A binder to this site on FliL, a flagellar protein from an unclassified Acidobacteriota bacterium, faced a problem of mixed chemistry. Leucine, valine and proline side chains lay among charged glutamates and the polar groups of neighboring strands, and covering nonpolar surface can be costly if it strands a polar group without a partner.

Target sequence: MSTPELQPVAGKARGKGLMILLLVVGLAGGGGGAYWWVSRTAGVAAAPREIPLSERGLVPFEPFMVNLADGAGNRFLKVNLQLVLEDARSAEKVLTTPVVVSRMRSEILELLTEQTAGALVTPEGKSALKTAIADRLEPVLSGGKVVDVLFSEFVVQF

Starting design, a 64-residue helical minibinder: SEAALRALIIRAFDRWANRRVRELQELLERAQEEGDEEGIEKYKREFREFIAIQRAFYARYYAQ

This is the structural model for those sequences.
Amino acid sequence: MSTPELQPVAGKARGKGLMILLLVVGLAGGGGGAYWWVSRTAGVAAAPREIPLSERGLVPFEPFMVNLADGAGNRFLKVNLQLVLEDARSAEKVLTTPVVVSRMRSEILELLTEQTAGALVTPEGKSALKTAIADRLEPVLSGGKVVDVLFSEFVVQF
Amino acid sequence: SEAALRALIIRAFDRWANRRVRELQELLERAQEEGDEEGIEKYKREFREFIAIQRAFYARYYAQ
Repeated sequence: MSTPELQPVAGKARGKGLMILLLVVGLAGGGGGAYWWVSRTAGVAAAPREIPLSERGLVPFEPFMVNLADGAGNRFLKVNLQLVLEDARSAEKVLTTPVVVSRMRSEILELLTEQTAGALVTPEGKSALKTAIADRLEPVLSGGKVVDVLFSEFVVQF
Repeated sequence: SEAALRALIIRAFDRWANRRVRELQELLERAQEEGDEEGIEKYKREFREFIAIQRAFYARYYAQ
């Protein structure tokens, strides 16, 4: 493929589908490589000056996929989020207590199903959702505080 | 593009992170059921290591 990144191949690919597939296949093995590289960076005391702060903790969740509260047709949200807790000890406590993780997931799920697609495509709506998640989960956390919510993937399908 | 590659790296890391949490929770649960106190402490230590790895990754790829 040359000139036209728009072209050659099967289906609706714009001439880059096969090449992107080959890159994705190569990157399937790269997940281990990324882990290994990050592990070495963490072991080298990842930017020691900054300690942002190894005191913070993150709690990941399996992806959420929900139907939104829109009345006209099926709209979907796929989101992958992590909670940023005040300290790493709080994150360890949560992760080692699966019942708490399940409760947190249930609360987030309820909140997500109350959202509409129109609200979620705006920056204000995403910000409000982050605040709502933090407020909803604070009673579930014993002594921990939600400092932020990170969305690593956030897709609204109309 | 660079944005697309960044997104792929983040998704790969997120998949690994979720798998790792499941693995450690299963191992910890098994150690608790067996009364293996050394195993319990080992897997809690591995959770702390996991948290550190996540933090380093996010400092690199999610810092604002």

All structures here, and all gains, losses and neutral effects, are computational estimates rather than measurements. Each step made substitutions in the binder and was compared with the best design so far. Residues belong to the binder unless identified as the target's.

## Step 1: Trp16 and Leu28

The first variant combined p.Trp16Arg and p.Leu28Met. Trp16 had rested against target Tyr35, and Leu28 against target Thr96. It was predicted to bind far worse, and no reliable complex emerged. Trading an aromatic ring for a charge may have disrupted packing, though methionine could also have contributed.

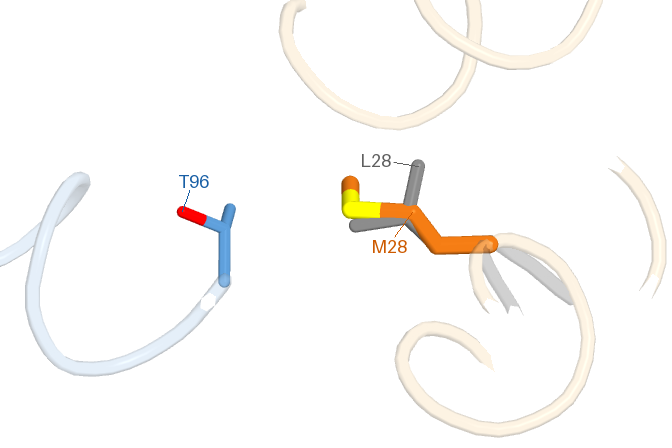
p.Leu28Met near target Thr96, overlaid on the earlier pose, with the old side chain gray, the new one orange and target residues blue. In every panel, a dashed line is a polar contact in that particular model; the text counts only contacts that most of the models share.

## Step 2: Asn18 and Lys44

Next came p.Asn18His and p.Lys44Ile. Asn18 had packed against target Glu62, while Lys44 grazed target Glu92 and Thr96. The pair underperformed badly in silico. With its placement uncertain, the loss of a positive charge near a glutamate was only one possible cause.

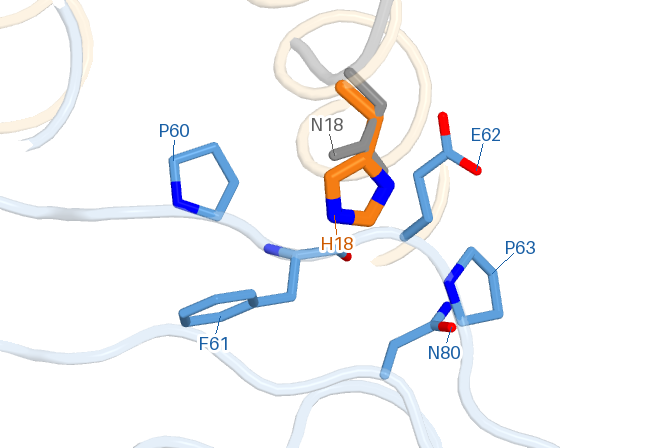
p.Asn18His beside target Phe61, Glu62 and Pro63.

## Step 3: Trp16, Asn18 and Arg55

This step joined p.Trp16Phe, p.Asn18Arg and p.Arg55Val, at residues touching target Tyr35, Glu62 and Arg56, respectively. Together they were predicted to weaken binding greatly. The binder found no dependable position, so offering arginine to a nearby glutamate had not been enough.

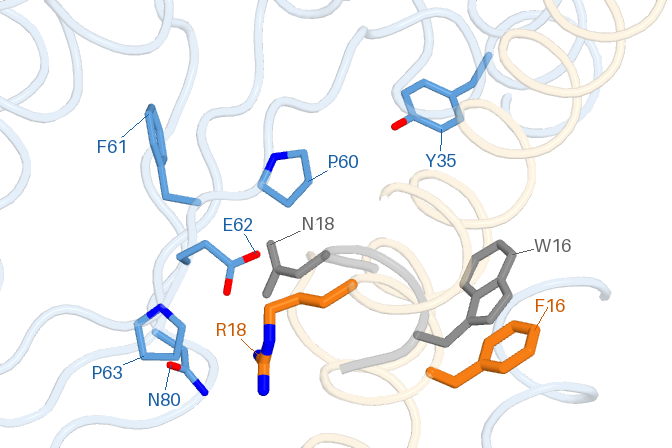
p.Asn18Arg and p.Trp16Phe with target Tyr35 and Glu62.

## Step 4: Asp14 and Gln54

Asp14 had hydrogen-bonded to target Ser152, and Gln54 had lain against target Leu58. Introducing p.Asp14Gly and p.Gln54Trp was computed to be highly unfavorable, leaving the docking unresolved. Glycine cannot make that side-chain bond, and tryptophan may have been too bulky for the strand surface.

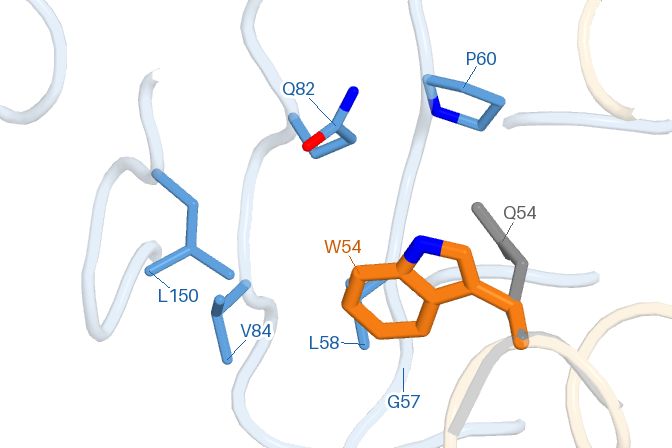
p.Gln54Trp overlaid on the earlier pose near target Leu58, Pro60 and Gln82.

## Step 5: Ala12, Asn18 and Phe47

The substitutions were p.Ala12Pro, p.Asn18Leu and p.Phe47Leu. Ala12 had brushed target Gly31, Asn18 had met target Glu62, and Phe47 had covered target Leu95 and Thr96. Predicted binding was much worse, with no trustworthy pose. Proline may have distorted the first helix, and leucine offers less surface than phenylalanine.

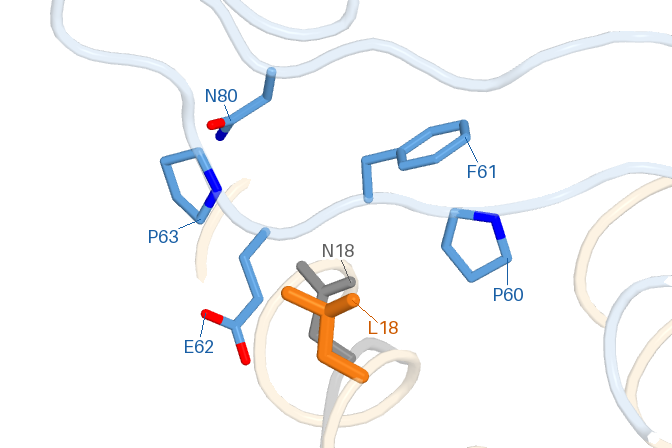
p.Asn18Leu near target Phe61, Glu62 and Asn80.

## Step 6: Ala12 and Ile53

Here p.Ala12Glu and p.Ile53Tyr altered marginal contacts, Ala12 with target Gly31 and Ile53 with target Tyr35 and Val38. The variant underperformed by a wide margin in silico and could not be placed confidently. Such slight contacts did not explain the loss.

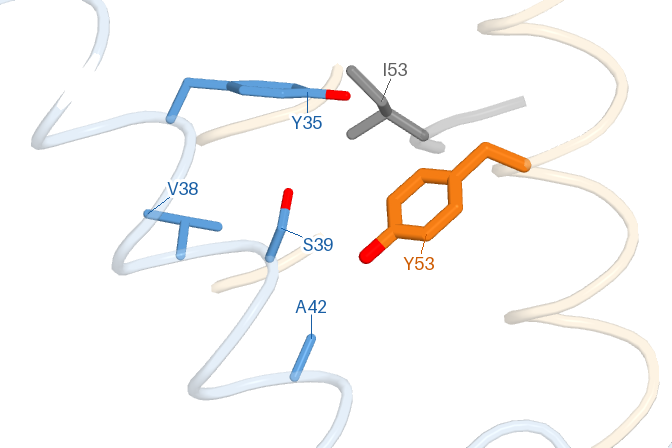
p.Ile53Tyr near target Tyr35 and Val38.

## Step 7: Ala12, Tyr58 and Arg60

Another variant carried p.Ala12Gly, p.Tyr58Arg and p.Arg60Gln. Ala12 had skimmed target Gly31, Tyr58 had packed against target Leu58, and Arg60 against target Trp37. The set was predicted to weaken binding sharply and gave no convincing complex. Arginine plausibly suited the leucine less well than an aromatic ring had.

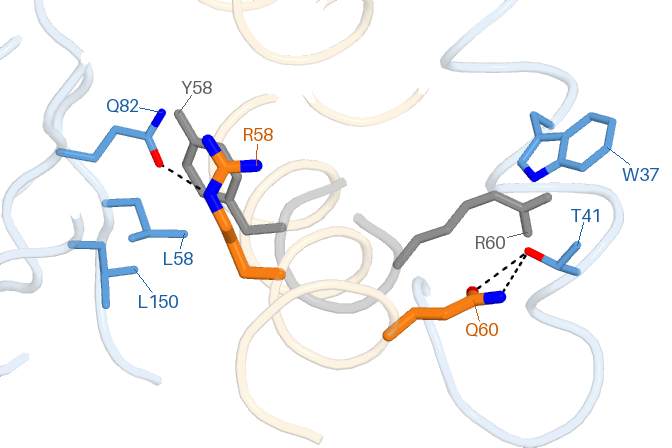
p.Tyr58Arg and p.Arg60Gln with target Trp37, Leu58 and Gln82.

## Step 8: Asn18 and Val21

Asn18 had adjoined target Glu62, and Val21 had nestled against target Pro60 and Leu95. With p.Asn18Asp and p.Val21Leu, the design was predicted to bind far worse, in no well-defined orientation. Aspartate may have repelled the glutamate, or leucine may have overfilled valine's space.

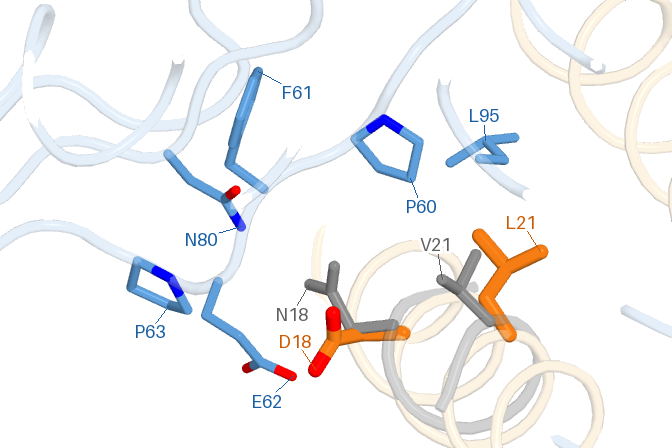
p.Asn18Asp and p.Val21Leu overlaid on the earlier pose near target Pro60, Glu62 and Leu95.

## Step 9: Asn18, Arg22 and Phe47

This step applied p.Asn18Ala, p.Arg22Gly and p.Phe47Ser. Asn18 had touched target Glu62, Arg22 had formed a salt bridge with it, and Phe47 had lain over target Leu95 and Thr96. The combination was computed to be strongly unfavorable. No firm pose remained, probably because charge pairing and nonpolar packing were stripped away together.

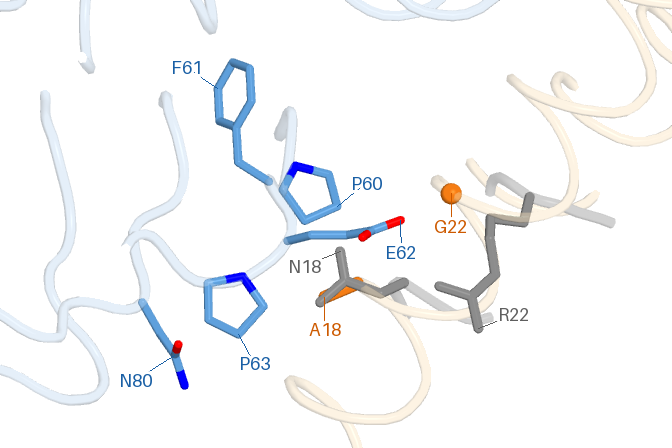
p.Asn18Ala and p.Arg22Gly around target Glu62.

## Step 10: Phe47, Arg48 and Arg60

The substitutions p.Phe47Gln, p.Arg48Gln and p.Arg60Glu replaced the ring on target Leu95 and Thr96, the salt-bridge partner of target Glu92, and the residue against target Trp37. The result underperformed severely in silico, without a credible binding mode. Glutamine, being polar and neutral, was likely a poor stand-in for either a ring or a charge.

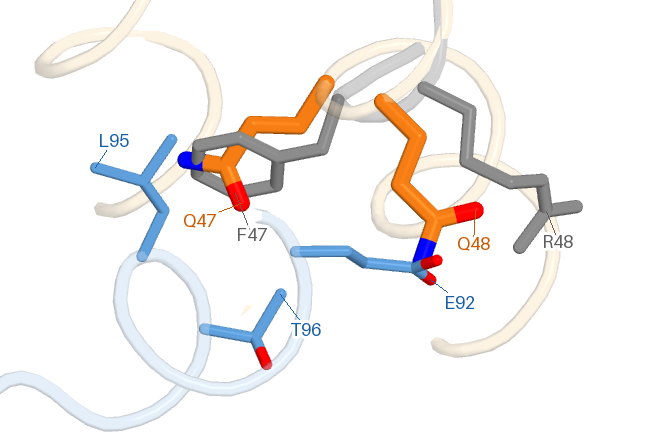
p.Phe47Gln and p.Arg48Gln overlaid on the earlier pose at target Glu92, Leu95 and Thr96.

## Step 11: Asn18 and Val21

In p.Asn18Leu and p.Val21Ile, the changes fell on the asparagine beside target Glu62 and the valine against target Pro60 and Leu95. They were predicted to weaken binding greatly, and the complex was again uncertain. Leucine may have been ill-suited to polar neighbors, and even isoleucine's extra carbon could have crowded the contact.

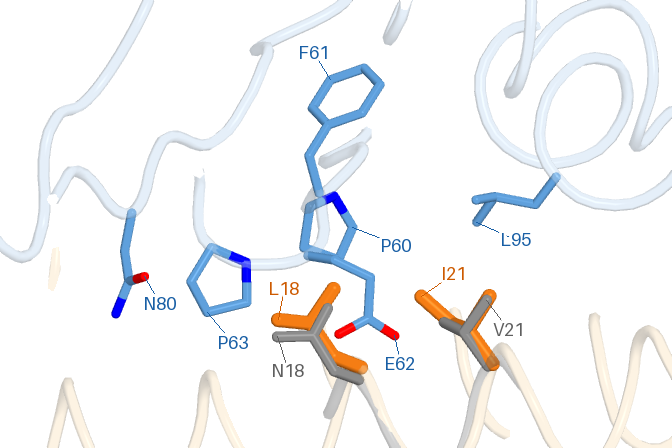
p.Asn18Leu and p.Val21Ile among target Pro60, Glu62 and Leu95.

## Step 12: Arg15 and Ala56

Next were p.Arg15Glu and p.Ala56Asp. Arg15 had made no lasting target contact, and Ala56 had touched target Ala42. The variant was predicted to bind better and became the best design so far. Neither new residue engaged the target steadily, although Arg55 gained packing against target Glu55. The contacts offered little explanation.

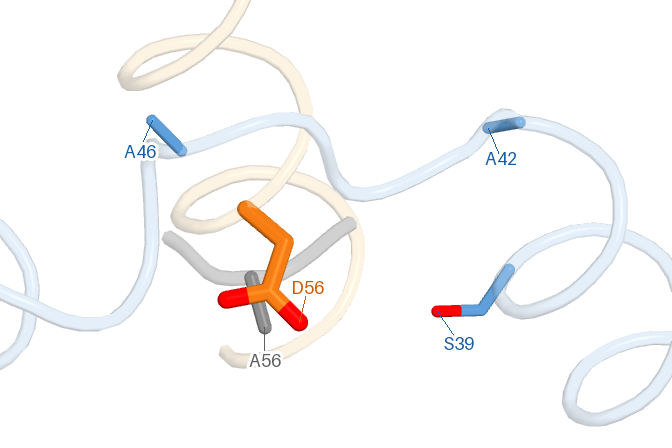
p.Ala56Asp with target Ser39, Ala42 and Ala46.

## Step 13: Asn18, Lys42 and Arg55

This step combined p.Asn18Val, p.Lys42Pro and p.Arg55Ile. Asn18 had packed against target Glu62 and hydrogen-bonded to the backbone of target Phe61. Lys42 had no steady partner, and Arg55 had touched target Glu55. The trio was computed to be very unfavorable. In a shifted pose, Ile55 met target Leu53, Arg56, Gly57 and Leu58, while Val18 kept the packing but lost the hydrogen bond. That loss, or proline within the second helix, may have outweighed the new contacts.

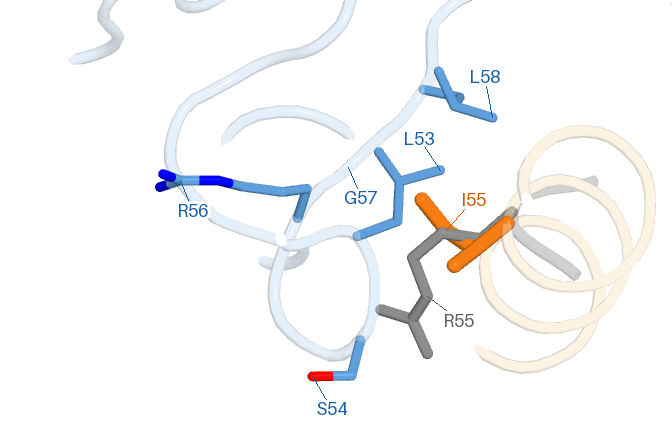
p.Arg55Ile near target Leu53, Arg56 and Leu58, with the old binder overlaid on the new pose.

## Step 14: Asn18, Gln54 and Tyr62

The substitutions were p.Asn18His, p.Gln54Val and p.Tyr62His. Asn18 had engaged target Phe61 and Glu62, Gln54 target Leu58 and Pro60, and Tyr62 target Leu150 and Ser152. The variant underperformed in silico. As the binder moved, His18 kept the backbone bond and reached target Pro63, but Val54 lost target Pro60 and His62 lost target Ser152. Thinner coverage of the strands may have been responsible.

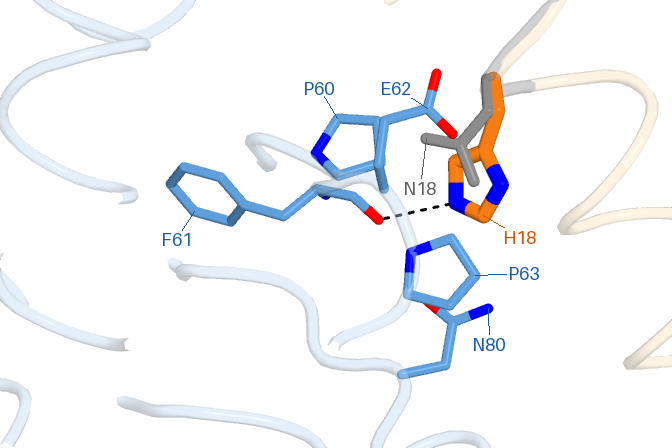
p.Asn18His near target Phe61, Glu62 and Pro63, with the old binder overlaid on the new pose.

## Step 15: Glu46, Ala52 and Gln54

Then came p.Glu46Gly, p.Ala52Lys and p.Gln54Asn. Of the old residues, only Gln54 had steadily touched the target, at Leu58 and Pro60. The set was predicted to strengthen binding greatly and was carried forward. The pose shifted, and Asn54 hydrogen-bonded to target Gln82, while Gly46 and Lys52 had no steady partners. Tyr58 gained packing against target Gln82 and Ser152, and Asn18 a bond to the backbone of target Glu62, though Val21 lost target Pro60. The shorter amide may have let the helix settle against the strands, but it was never tested alone.

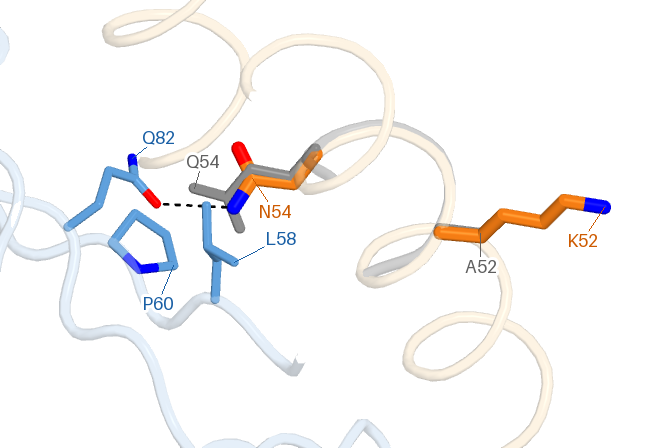
p.Gln54Asn and p.Ala52Lys with target Leu58, Pro60 and Gln82, the old binder overlaid on the new pose.

## Step 16: Phe13, Glu34 and Arg55

This variant added p.Phe13His, p.Glu34Ala and p.Arg55Ala. Phe13 and Glu34 had lacked stable target contacts, whereas Arg55 had packed against target Ser54 and bonded to its backbone. It outperformed the best design so far in silico and replaced it. After another shift, Ala55 and Ala59 lay against that serine, and Lys52 took over the backbone bond. Alanine perhaps allowed a closer approach, although His13 and Ala34, still without partners, could have acted indirectly.

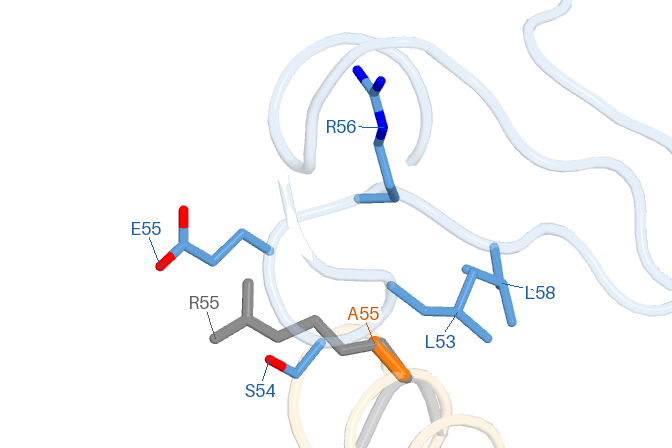
p.Arg55Ala beside target Leu53, Ser54 and Glu55.

## Step 17: Arg11 and Lys52

Arg11 had formed a salt bridge with target Glu153, and Lys52 had bonded to the backbone of target Ser54. With p.Arg11Met and p.Lys52Arg, predicted binding was essentially unchanged, and the pair was not kept. Met11 only grazed the glutamate, and Arg52 had no steady contact. Both original interactions may have been worth little, as is common where water competes.

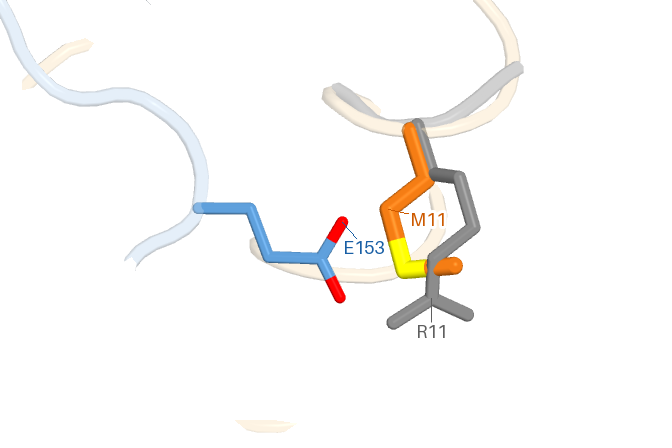
p.Arg11Met next to target Glu153.

## Step 18: Leu28 and Ala55

The substitutions p.Leu28Ser and p.Ala55Leu changed residues resting on target Thr96 and Ser54, respectively. The design was predicted to bind far worse and had no reliable pose. Serine may have given up useful packing, or branched leucine may have fitted poorly beside the target's serine.

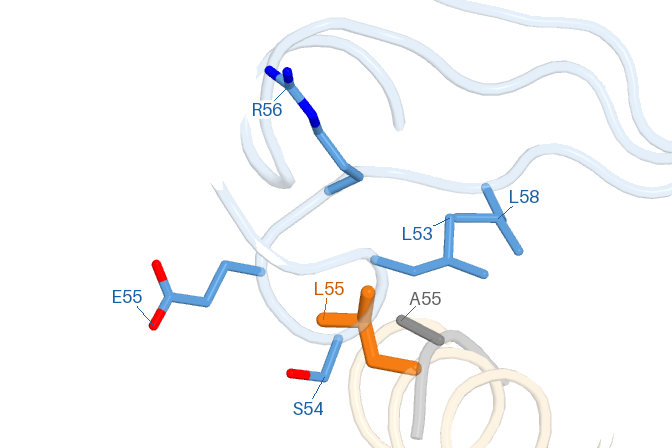
p.Ala55Leu overlaid on the earlier pose near target Leu53, Ser54 and Arg56.

## What the predictions favored

The design from step 16 was the best overall, with a confidently modelled interface and far better predicted binding than the start. It carried p.Phe13His, p.Arg15Glu, p.Glu34Ala, p.Glu46Gly, p.Ala52Lys, p.Gln54Asn, p.Arg55Ala and p.Ala56Asp.

Final sequence: SEAALRALIIRAHDEWANRRVRELQELLERAQEAGDEEGIEKYKRGFREFIKINADFYARYYAQ

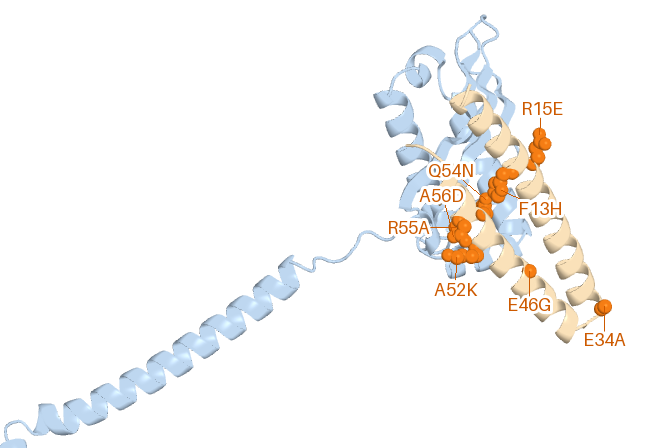
The final complex, with the target pale blue, the binder pale orange and side chains differing from the start as orange spheres.

Because substitutions always came in groups, preferences at single positions remained inferences. The predictions favored a nonpolar core of Val21, Phe47, Phe50 and Ile51 around target Leu95, with Leu28 on target Thr96 and Gln25 bonding to the backbone of target Leu95. Positive charges at Arg22 and Arg48 paired with target Glu62 and Glu92, whereas the Arg11 salt bridge appeared dispensable.

Along the target's strands and loops, the predictions favored short polar side chains: Asp14 for target Ser152, Asn18 for the backbone of target Phe61, and Asn54 for target Gln82. Aromatic Tyr58 and Tyr62 supplied both packing and hydrogen bonds, and small alanines at 55 and 59 sat against target Ser54.

The changes to avoid, on these predictions, were those seen only in underperforming variants: replacing Asn18, enlarging Val21, removing the Phe47 ring or the charges at 22 and 48, placing branched nonpolar residues at 55, and putting proline inside either helix.